Improving a minibinder against diaminobutyrate-2-oxoglutarate aminotransferase

The target was a gammaproteobacterial protein listed as diaminobutyrate-2-oxoglutarate aminotransferase, possibly a single domain of it.

Target sequence: MRLTRVTNIFNQLFTVSENTLLVSGASEPFYKASTKNSKAKIHSRENYLSSALHEIAHWAIAGEKRRQLDDFGYWYEEEGRTLEQQLQFEQVEIKPQAIEWLLSLACNQPFYFSADNLSQEMEASEHFKQAVYRQAVDFLKYGLPYRAENLFKELKKLFRDGHTLSIKELEIQNA

The starting design was a helical minibinder of 71 residues: MFRHLRSPEEVREFARRHAGRARELLAEVPPGSPEARLLEEAIADYEAGDDAAFVLGLESYTQFLQLREQR

Predicted structure:
Amino acid sequence: MRLTRVTNIFNQLFTVSENTLLVSGASEPFYKASTKNSKAKIHSRENYLSSALHEIAHWAIAGEKRRQLDDFGYWYEEEGRTLEQQLQFEQVEIKPQAIEWLLSLACNQPFYFSADNLSQEMEASEHFKQAVYRQAVDFLKYGLPYRAENLFKELKKLFRDGHTLSIKELEIQNA
Amino acid sequence: MFRHLRSPEEVREFARRHAGRARELLAEVPPGSPEARLLEEAIADYEAGDDAAFVLGLESYTQFLQLREQR
């Protein structure tokens, strides 16, 4: 129900203006860049609203050059991540997870910090959680990136009667 | 999101779809830039037939852009 409503408002906002569709039902999430004959597609996993919001957040911050390429997440070999790779992952995830957090609150969806896009098996570091929190506060004070801000406003209209989010609501999940 | 390299066919298909786009992107960046070097290395791997190395190299390029976008 909520996923359908979020999908409809996303597509209403961005199908024409950004040549992009949100499509649920994938076995794994991915972004498929536009071609001459097809719109770009954000594919979220199965019926999970959290998957859709996560992928939207990454899309909303991605620049024009990155949006020209398909994105299946981070590719790696079987031995998993080194500490250096984990720190780099956390660094690139700060803004997307801050956006995901605000979009989640706007549509009453629980938000959980993530060590990667597909799994929540690893706990995120306290340093990372605090960085995401500070970034989310900055976005509330100064505005989200354009595409995220437009969706955020529409989600608040749809689920919160247009009422703003307070910094307090971020702190409820801080423990 | 982390994705294991699963099948040679999936990797080959991705590489074929994006080698041309990588060359277009290379033409849009300053010669000698960090972006150019990352794209040149990935394209060289593709031309040598190493599709997996191309995919990882293109990922390095997108990670570089992500870090720049957040600064």

The site centered on the target's stretch from Ile61 to Trp75, where charged Lys65, Arg66 and Asp70 lay among Leu69 and the aromatic Phe72, Tyr74 and Trp75. It was flanked by the target's Glu28 and Lys32 and by a helix carrying Gln88, Gln91, Val92 and Lys95. The binder met it with its N-terminal loop and its first and third helices. None of these binders was made or assayed, so every structure and outcome is a computed prediction.

Round 1 made two swaps in the binder's third helix, Tyr61Phe and Gln70Ala. Tyr61 had rested on the target's Leu69, while Gln70 had touched its Lys95 and hydrogen-bonded to its Val92 backbone. The pair scored far above the start and became the working design. Phe61 stayed on Leu69, Ala70 settled against the target's Gln91 and Val92, and the binder's Leu25, Glu28 and Val29 gained contacts around the target's Lys65 and Gln68, though binder His18 lost some of its own. Shedding polar groups beside nonpolar surface may have helped, but neither swap could be credited alone.

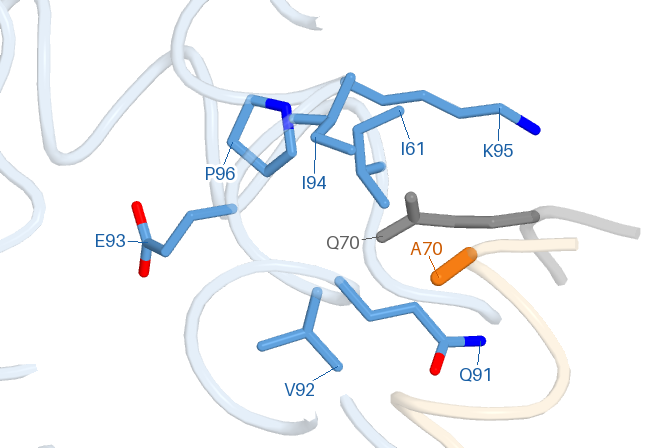
Gln70Ala near the target's Gln91, Val92 and Lys95, with the old side chain gray, the new one orange and target residues blue. The close-ups each come from a single predicted structure, whose polar contacts are dashed; the description keeps to bonds found in a majority of the models.

Round 2 tried Gln66Met, in the same helix, where the glutamine had lain against the target's Arg66 and Val92. It scored above the working design and was kept. Methionine held both contacts and also reached the target's Tyr74. Flexible and nonpolar, it probably suited the valine and the carbon stem of the arginine better than an amide did.

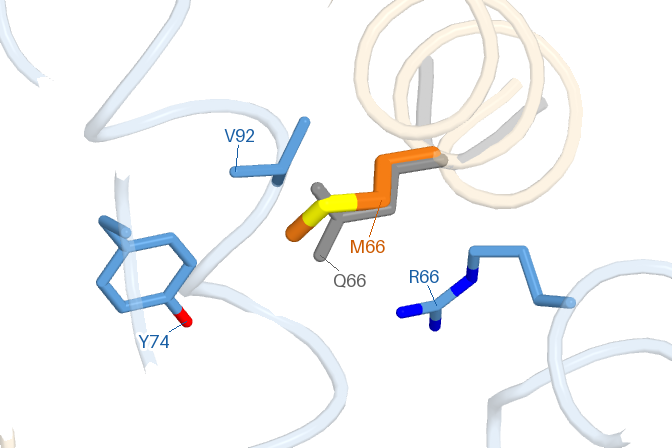
Gln66Met with the target's Arg66, Tyr74 and Val92.

Round 3 combined Leu67Gly and Ala70Leu near the binder's C-terminus. Leu67 had touched the target's Gln88 and Val92, and Ala70 its Gln91 and Val92. The result fell far below the working design. Gly67 made no lasting contact, Leu70 met the target's Ile61 and Val92, and binder Glu69 lost a backbone hydrogen bond to the target's Lys95. Glycine removes packing and tends to weaken helices, a plausible cause, although the bulkier residue at 70 may have contributed.

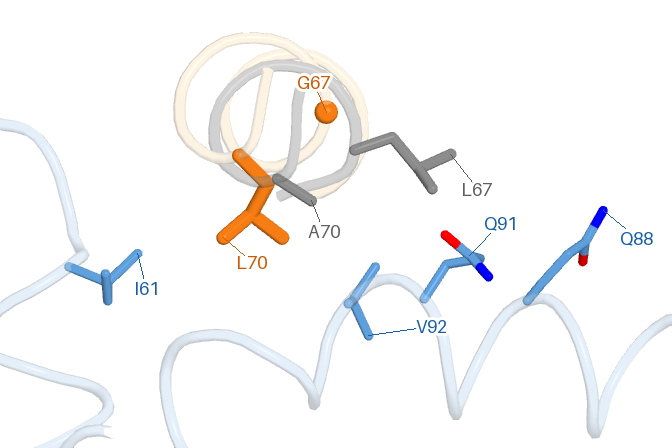
Leu67Gly and Ala70Leu with the target's Ile61, Gln88, Gln91 and Val92.

In round 4, Leu65Thr replaced a third-helix leucine that had lain along the target's Lys65 and Arg66. This variant scored far below the working design. Threonine only grazed Arg66. Short, polar and less suited to a helix, it probably could not cover the long carbon stems of those charged residues.

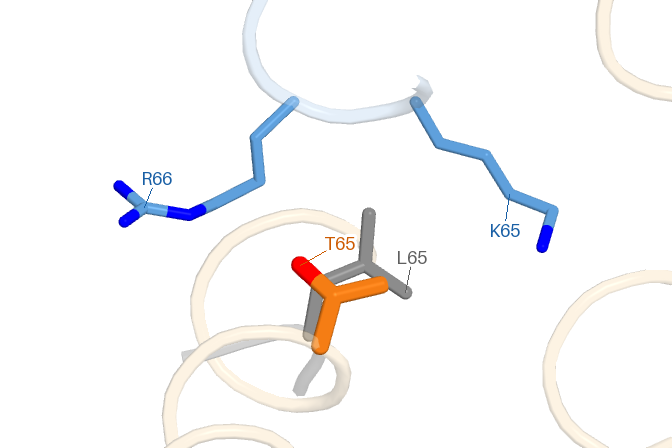
Leu65Thr beside the target's Lys65 and Arg66.

Round 5 paired Leu25Ile with Gln63Phe. Leu25, in the first helix, had touched the target's Lys65, Gln68 and Leu69, whereas Gln63 had no consistent partner. The pair scored about level with the working design and was not adopted. Ile25 kept the same neighbors and Phe63 reached the target's Gln88 and Val92, but contacts with its Phe72, Gly73 and Trp75 disappeared elsewhere. Gains and losses may have canceled.

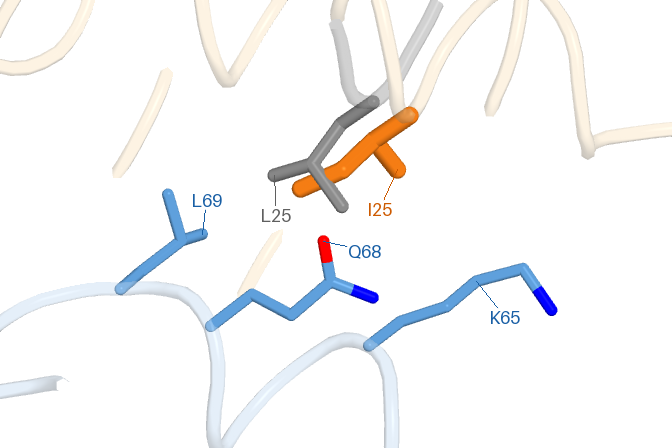
Leu25Ile with the target's Lys65, Gln68 and Leu69.

Round 6 changed the first helix with His18Tyr and Glu28Asp. His18 had by then regained its contact with the target's Leu69 and its hydrogen bond to the Asp70 backbone, and binder Glu28 had hydrogen-bonded to the target's Gln68. Together the swaps scored below the working design. Tyr18 still touched Leu69 and hydrogen-bonded to Asp70, but no longer to its backbone, while Asp28 formed a salt bridge with the target's Lys65. The new pairings perhaps failed to make up for the old.

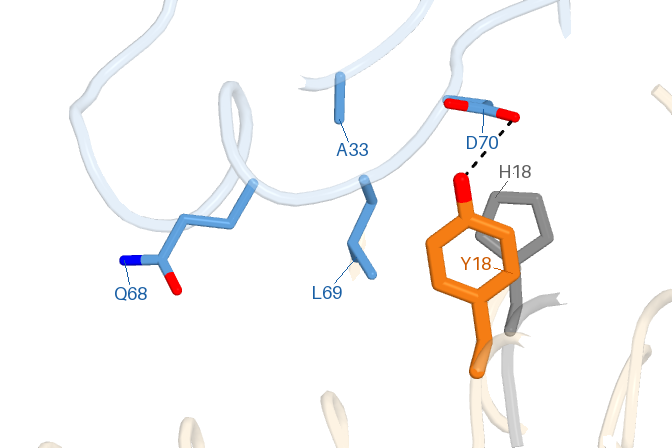
His18Tyr near the target's Gln68, Leu69 and Asp70.

Round 7 introduced Leu5Asn and Phe61Leu. Leu5, in the N-terminal loop, had leaned on the target's Phe72 and Trp75, and Phe61 on its Leu69. The variant came in below the working design. Asn5 merely brushed the target's Trp75 and Glu77, and Leu61 hardly reached Leu69. Both swaps thinned nonpolar packing, so either could have been responsible.

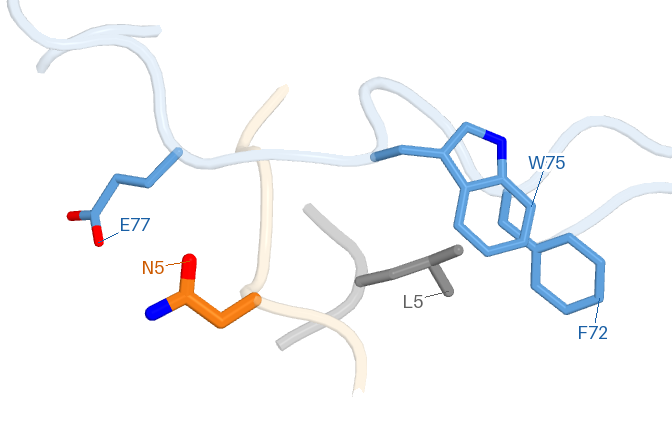
Leu5Asn with the target's Phe72, Trp75 and Glu77.

Round 8 tested Leu25Val and Glu69Phe. Leu25 had sat against the target's Lys65, Gln68 and Leu69. Glu69, late in the third helix, had touched the target's Ala62, formed a salt bridge with its Arg66 and hydrogen-bonded to its Gly63 backbone and Lys95. The pair scored far below the working design, and the complex could not be modeled reliably. Phenylalanine cannot replace a carboxylate's polar bonds and valine has less reach than leucine, but these explanations remained guesses.

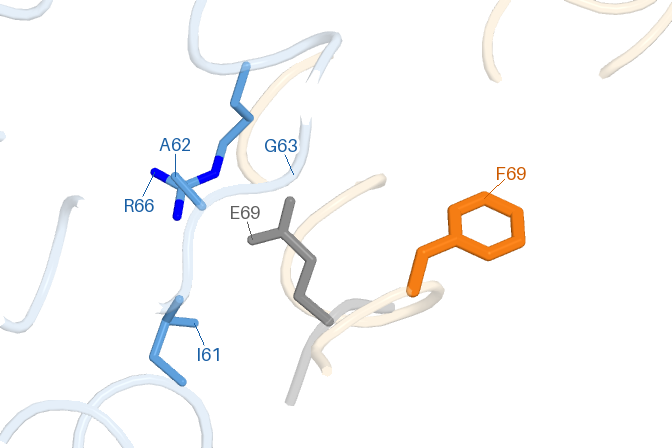
Glu69Phe, laid onto the earlier design's pose, with the target's Ile61, Ala62, Gly63 and Arg66.

Round 9 brought Phe2Ile and Glu28Tyr. Near the binder's N-terminus, Phe2 had touched the target's Pro29, Phe72 and Gly73, while binder Glu28 had bonded to the target's Gln68. This combination landed far below the working design. Ile2 retained only Gly73, and Tyr28 just skimmed the target's Lys65. Losing the ring's packing, the hydrogen bond or both could have caused the drop.

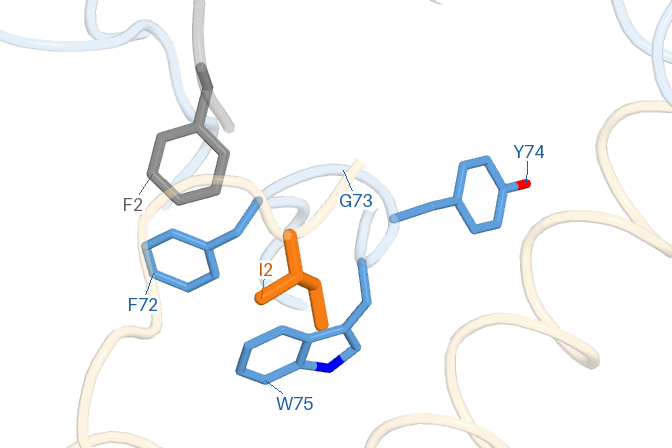
Phe2Ile, with the old binder laid onto the new pose, near the target's Phe72, Gly73, Tyr74 and Trp75.

Round 10 joined Phe14Tyr to Asp45His. Phe14, in the first helix, had rested on the target's Asp70 and Phe72; Asp45, in the second, had no steady partner there. Scoring above the working design, this variant took its place. Tyr14 preserved the ring's packing and added a hydrogen bond to the Asp70 backbone, while His45 remained out of contact. The new hydroxyl was the likelier explanation, though it was never tried alone.

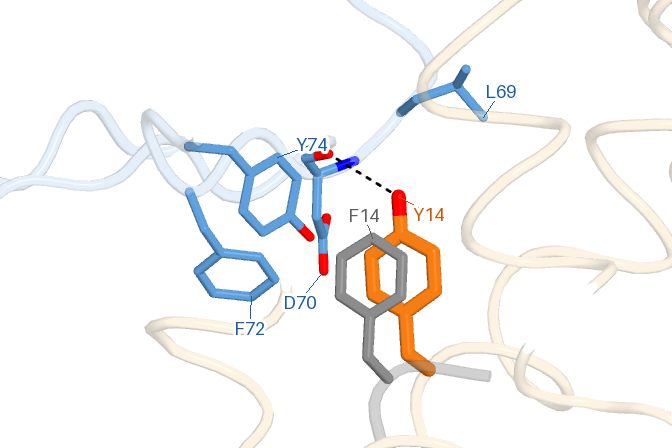
Phe14Tyr with the target's Leu69, Asp70, Phe72 and Tyr74.

Round 11 made Phe64His and Arg68Glu, at third-helix positions with no regular target contact. The variant scored about even with the working design, which stayed. Neither new residue engaged the target, probably why even a charge reversal mattered little.

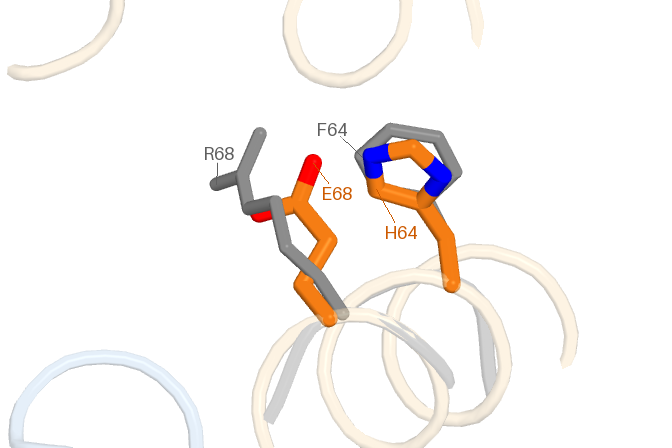
Phe64His and Arg68Glu, with no target residue close enough to draw.

Round 12 applied Arg17Val and Glu28Arg to the first helix. Arg17 had formed a salt bridge with the target's Asp70, close to its like-charged Lys32, and binder Glu28 now only brushed the target's Lys65 and Gln68. The pair scored below the working design. The binder adopted a different pose, with Val17 out of contact and Arg28 taking over the place by Asp70 and Lys32. Recovering the salt bridge this way may have compromised the fit elsewhere.

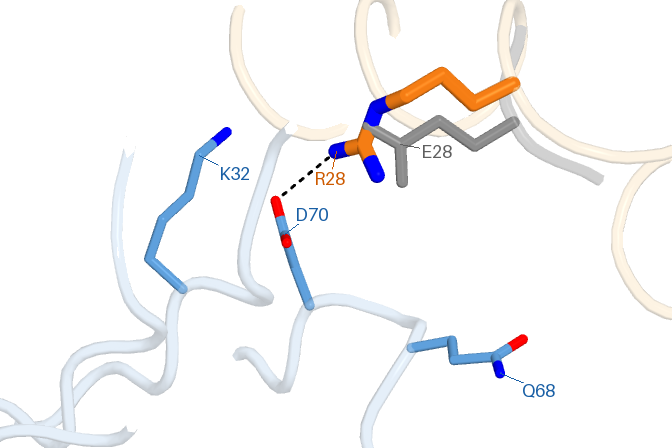
Glu28Arg, with the old binder laid onto the new pose, near the target's Lys32, Gln68 and Asp70.

Round 13 tried Glu69Arg alone, replacing the binder glutamate that had paired with the target's Arg66 and hydrogen-bonded to its Gly63 backbone. The design dropped far below the working design. Arg69 hydrogen-bonded to the target's Ile61 backbone, but the salt bridge was gone and its positive charge lay near the target's Arg147. Together with round 8, this suggested that the spot favored an acidic side chain.

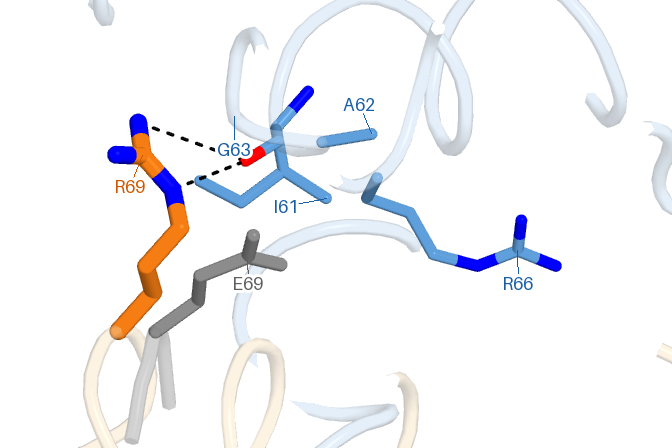
Glu69Arg with the target's Ile61, Ala62, Gly63 and Arg66.

Round 14 combined Val11Ala and Glu59Met. Val11, in the first helix, had no stable target contact, and Glu59, in the third, had touched the target's Tyr74. The variant scored on a par with the working design and was set aside. Ala11 stayed clear, while Met59 moved onto the target's Trp75 and Tyr76, apparently trading one aromatic surface for another.

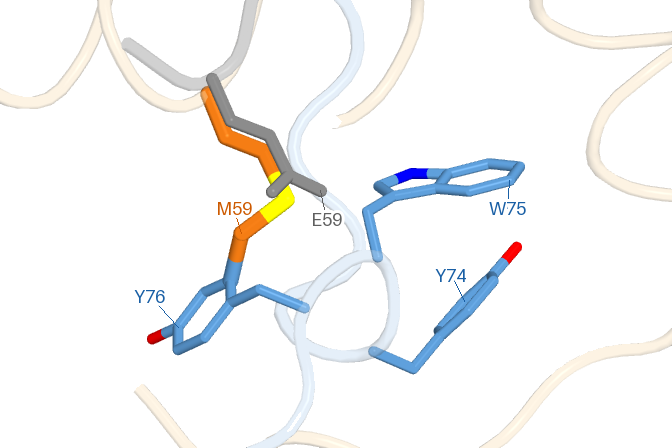
Glu59Met with the target's Tyr74, Trp75 and Tyr76.

Round 15 put His4Pro and Leu5Pro into the N-terminal loop. His4 had touched the target's Glu28 and Phe72, and Leu5 its Phe72. The pair scored neither clearly above nor below the working design and was not retained. Both prolines lacked steady contacts, suggesting that this packing was dispensable. That made Phe61Leu the stronger suspect in round 7, without proving it.

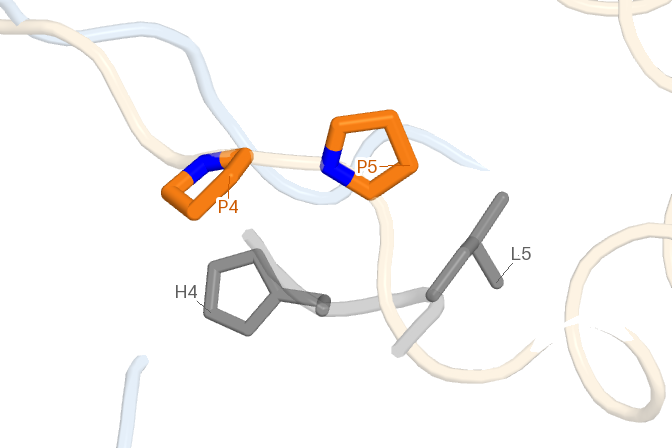
His4Pro and Leu5Pro, with the old binder laid onto the new pose and no target residue close enough to draw.

Round 16 made Gln63Tyr and Leu65Trp in the third helix, where Gln63 now touched the target's Trp75 and Leu65 its Arg66. These swaps scored below the working design. Tyr63 reached the target's Trp75 and Val92, and Trp65 its Lys65 and Arg66, so lost contacts did not explain the result. Since a ring at 63 had been tolerated in round 5, tryptophan may have been too bulky.

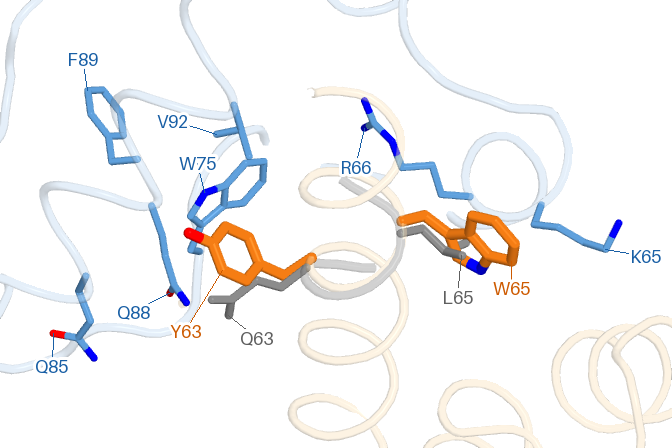
Gln63Tyr and Leu65Trp near the target's Lys65, Arg66, Trp75 and Val92.

Round 17 tested His4Pro by itself, removing the loop histidine that had touched the target's Glu28 and Phe72. It scored much the same as the working design, which was left unchanged. Pro4 made no persistent contact, again implying that the histidine added little.

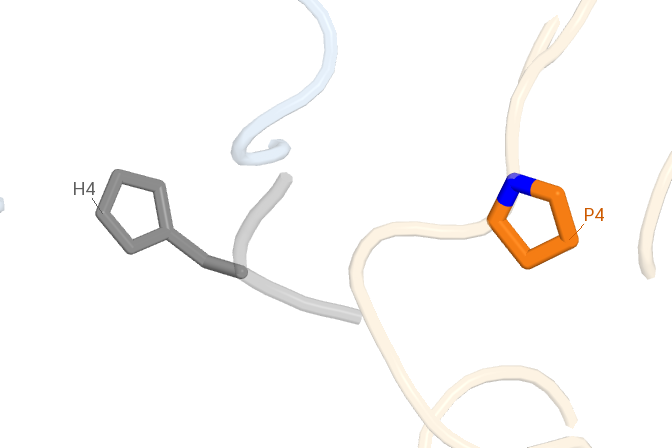
His4Pro, with the old binder laid onto the new pose and no target residue near enough to draw.

The best design overall came from round 10 and carried Phe14Tyr, Asp45His, Tyr61Phe, Gln66Met and Gln70Ala. It scored far above the start, with a confidently predicted interface.

Final sequence: MFRHLRSPEEVREYARRHAGRARELLAEVPPGSPEARLLEEAIAHYEAGDDAAFVLGLESFTQFLMLREAR

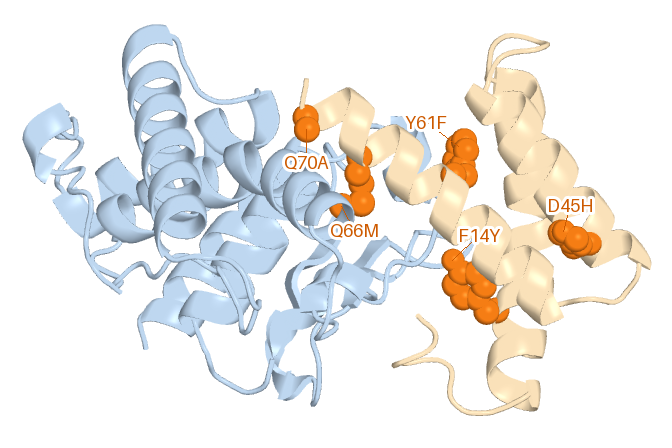
The final complex, with the target pale blue, the binder pale orange and side chains differing from the start as orange spheres.

For this target, the predictions favored a third helix with mostly nonpolar contacts and an acidic anchor. The clearest evidence, from single swaps, supported binder Leu65 along the target's Arg66, Met66 across its Arg66 and Val92, and Glu69 pairing with its Arg66 and Gly63 backbone. Paired swaps pointed less firmly to binder Phe61 on the target's Leu69, and to Leu67 and a small Ala70 against its Val92. In the first helix, the predictions favored Tyr14, Arg17 and His18 making polar bonds to the target's Asp70, with leucine or isoleucine at 25 covering its Leu69.

They disfavored a short polar residue at binder position 65 and a positive charge at 69. With the cause less certain, they also argued against tryptophan at 65, glycine at 67, a ring at 69, and replacing binder Phe2 or Glu28. Binder positions 4, 5, 11, 59, 64 and 68 accepted some changes with little predicted effect, and extra contacts alone did not ensure a better design.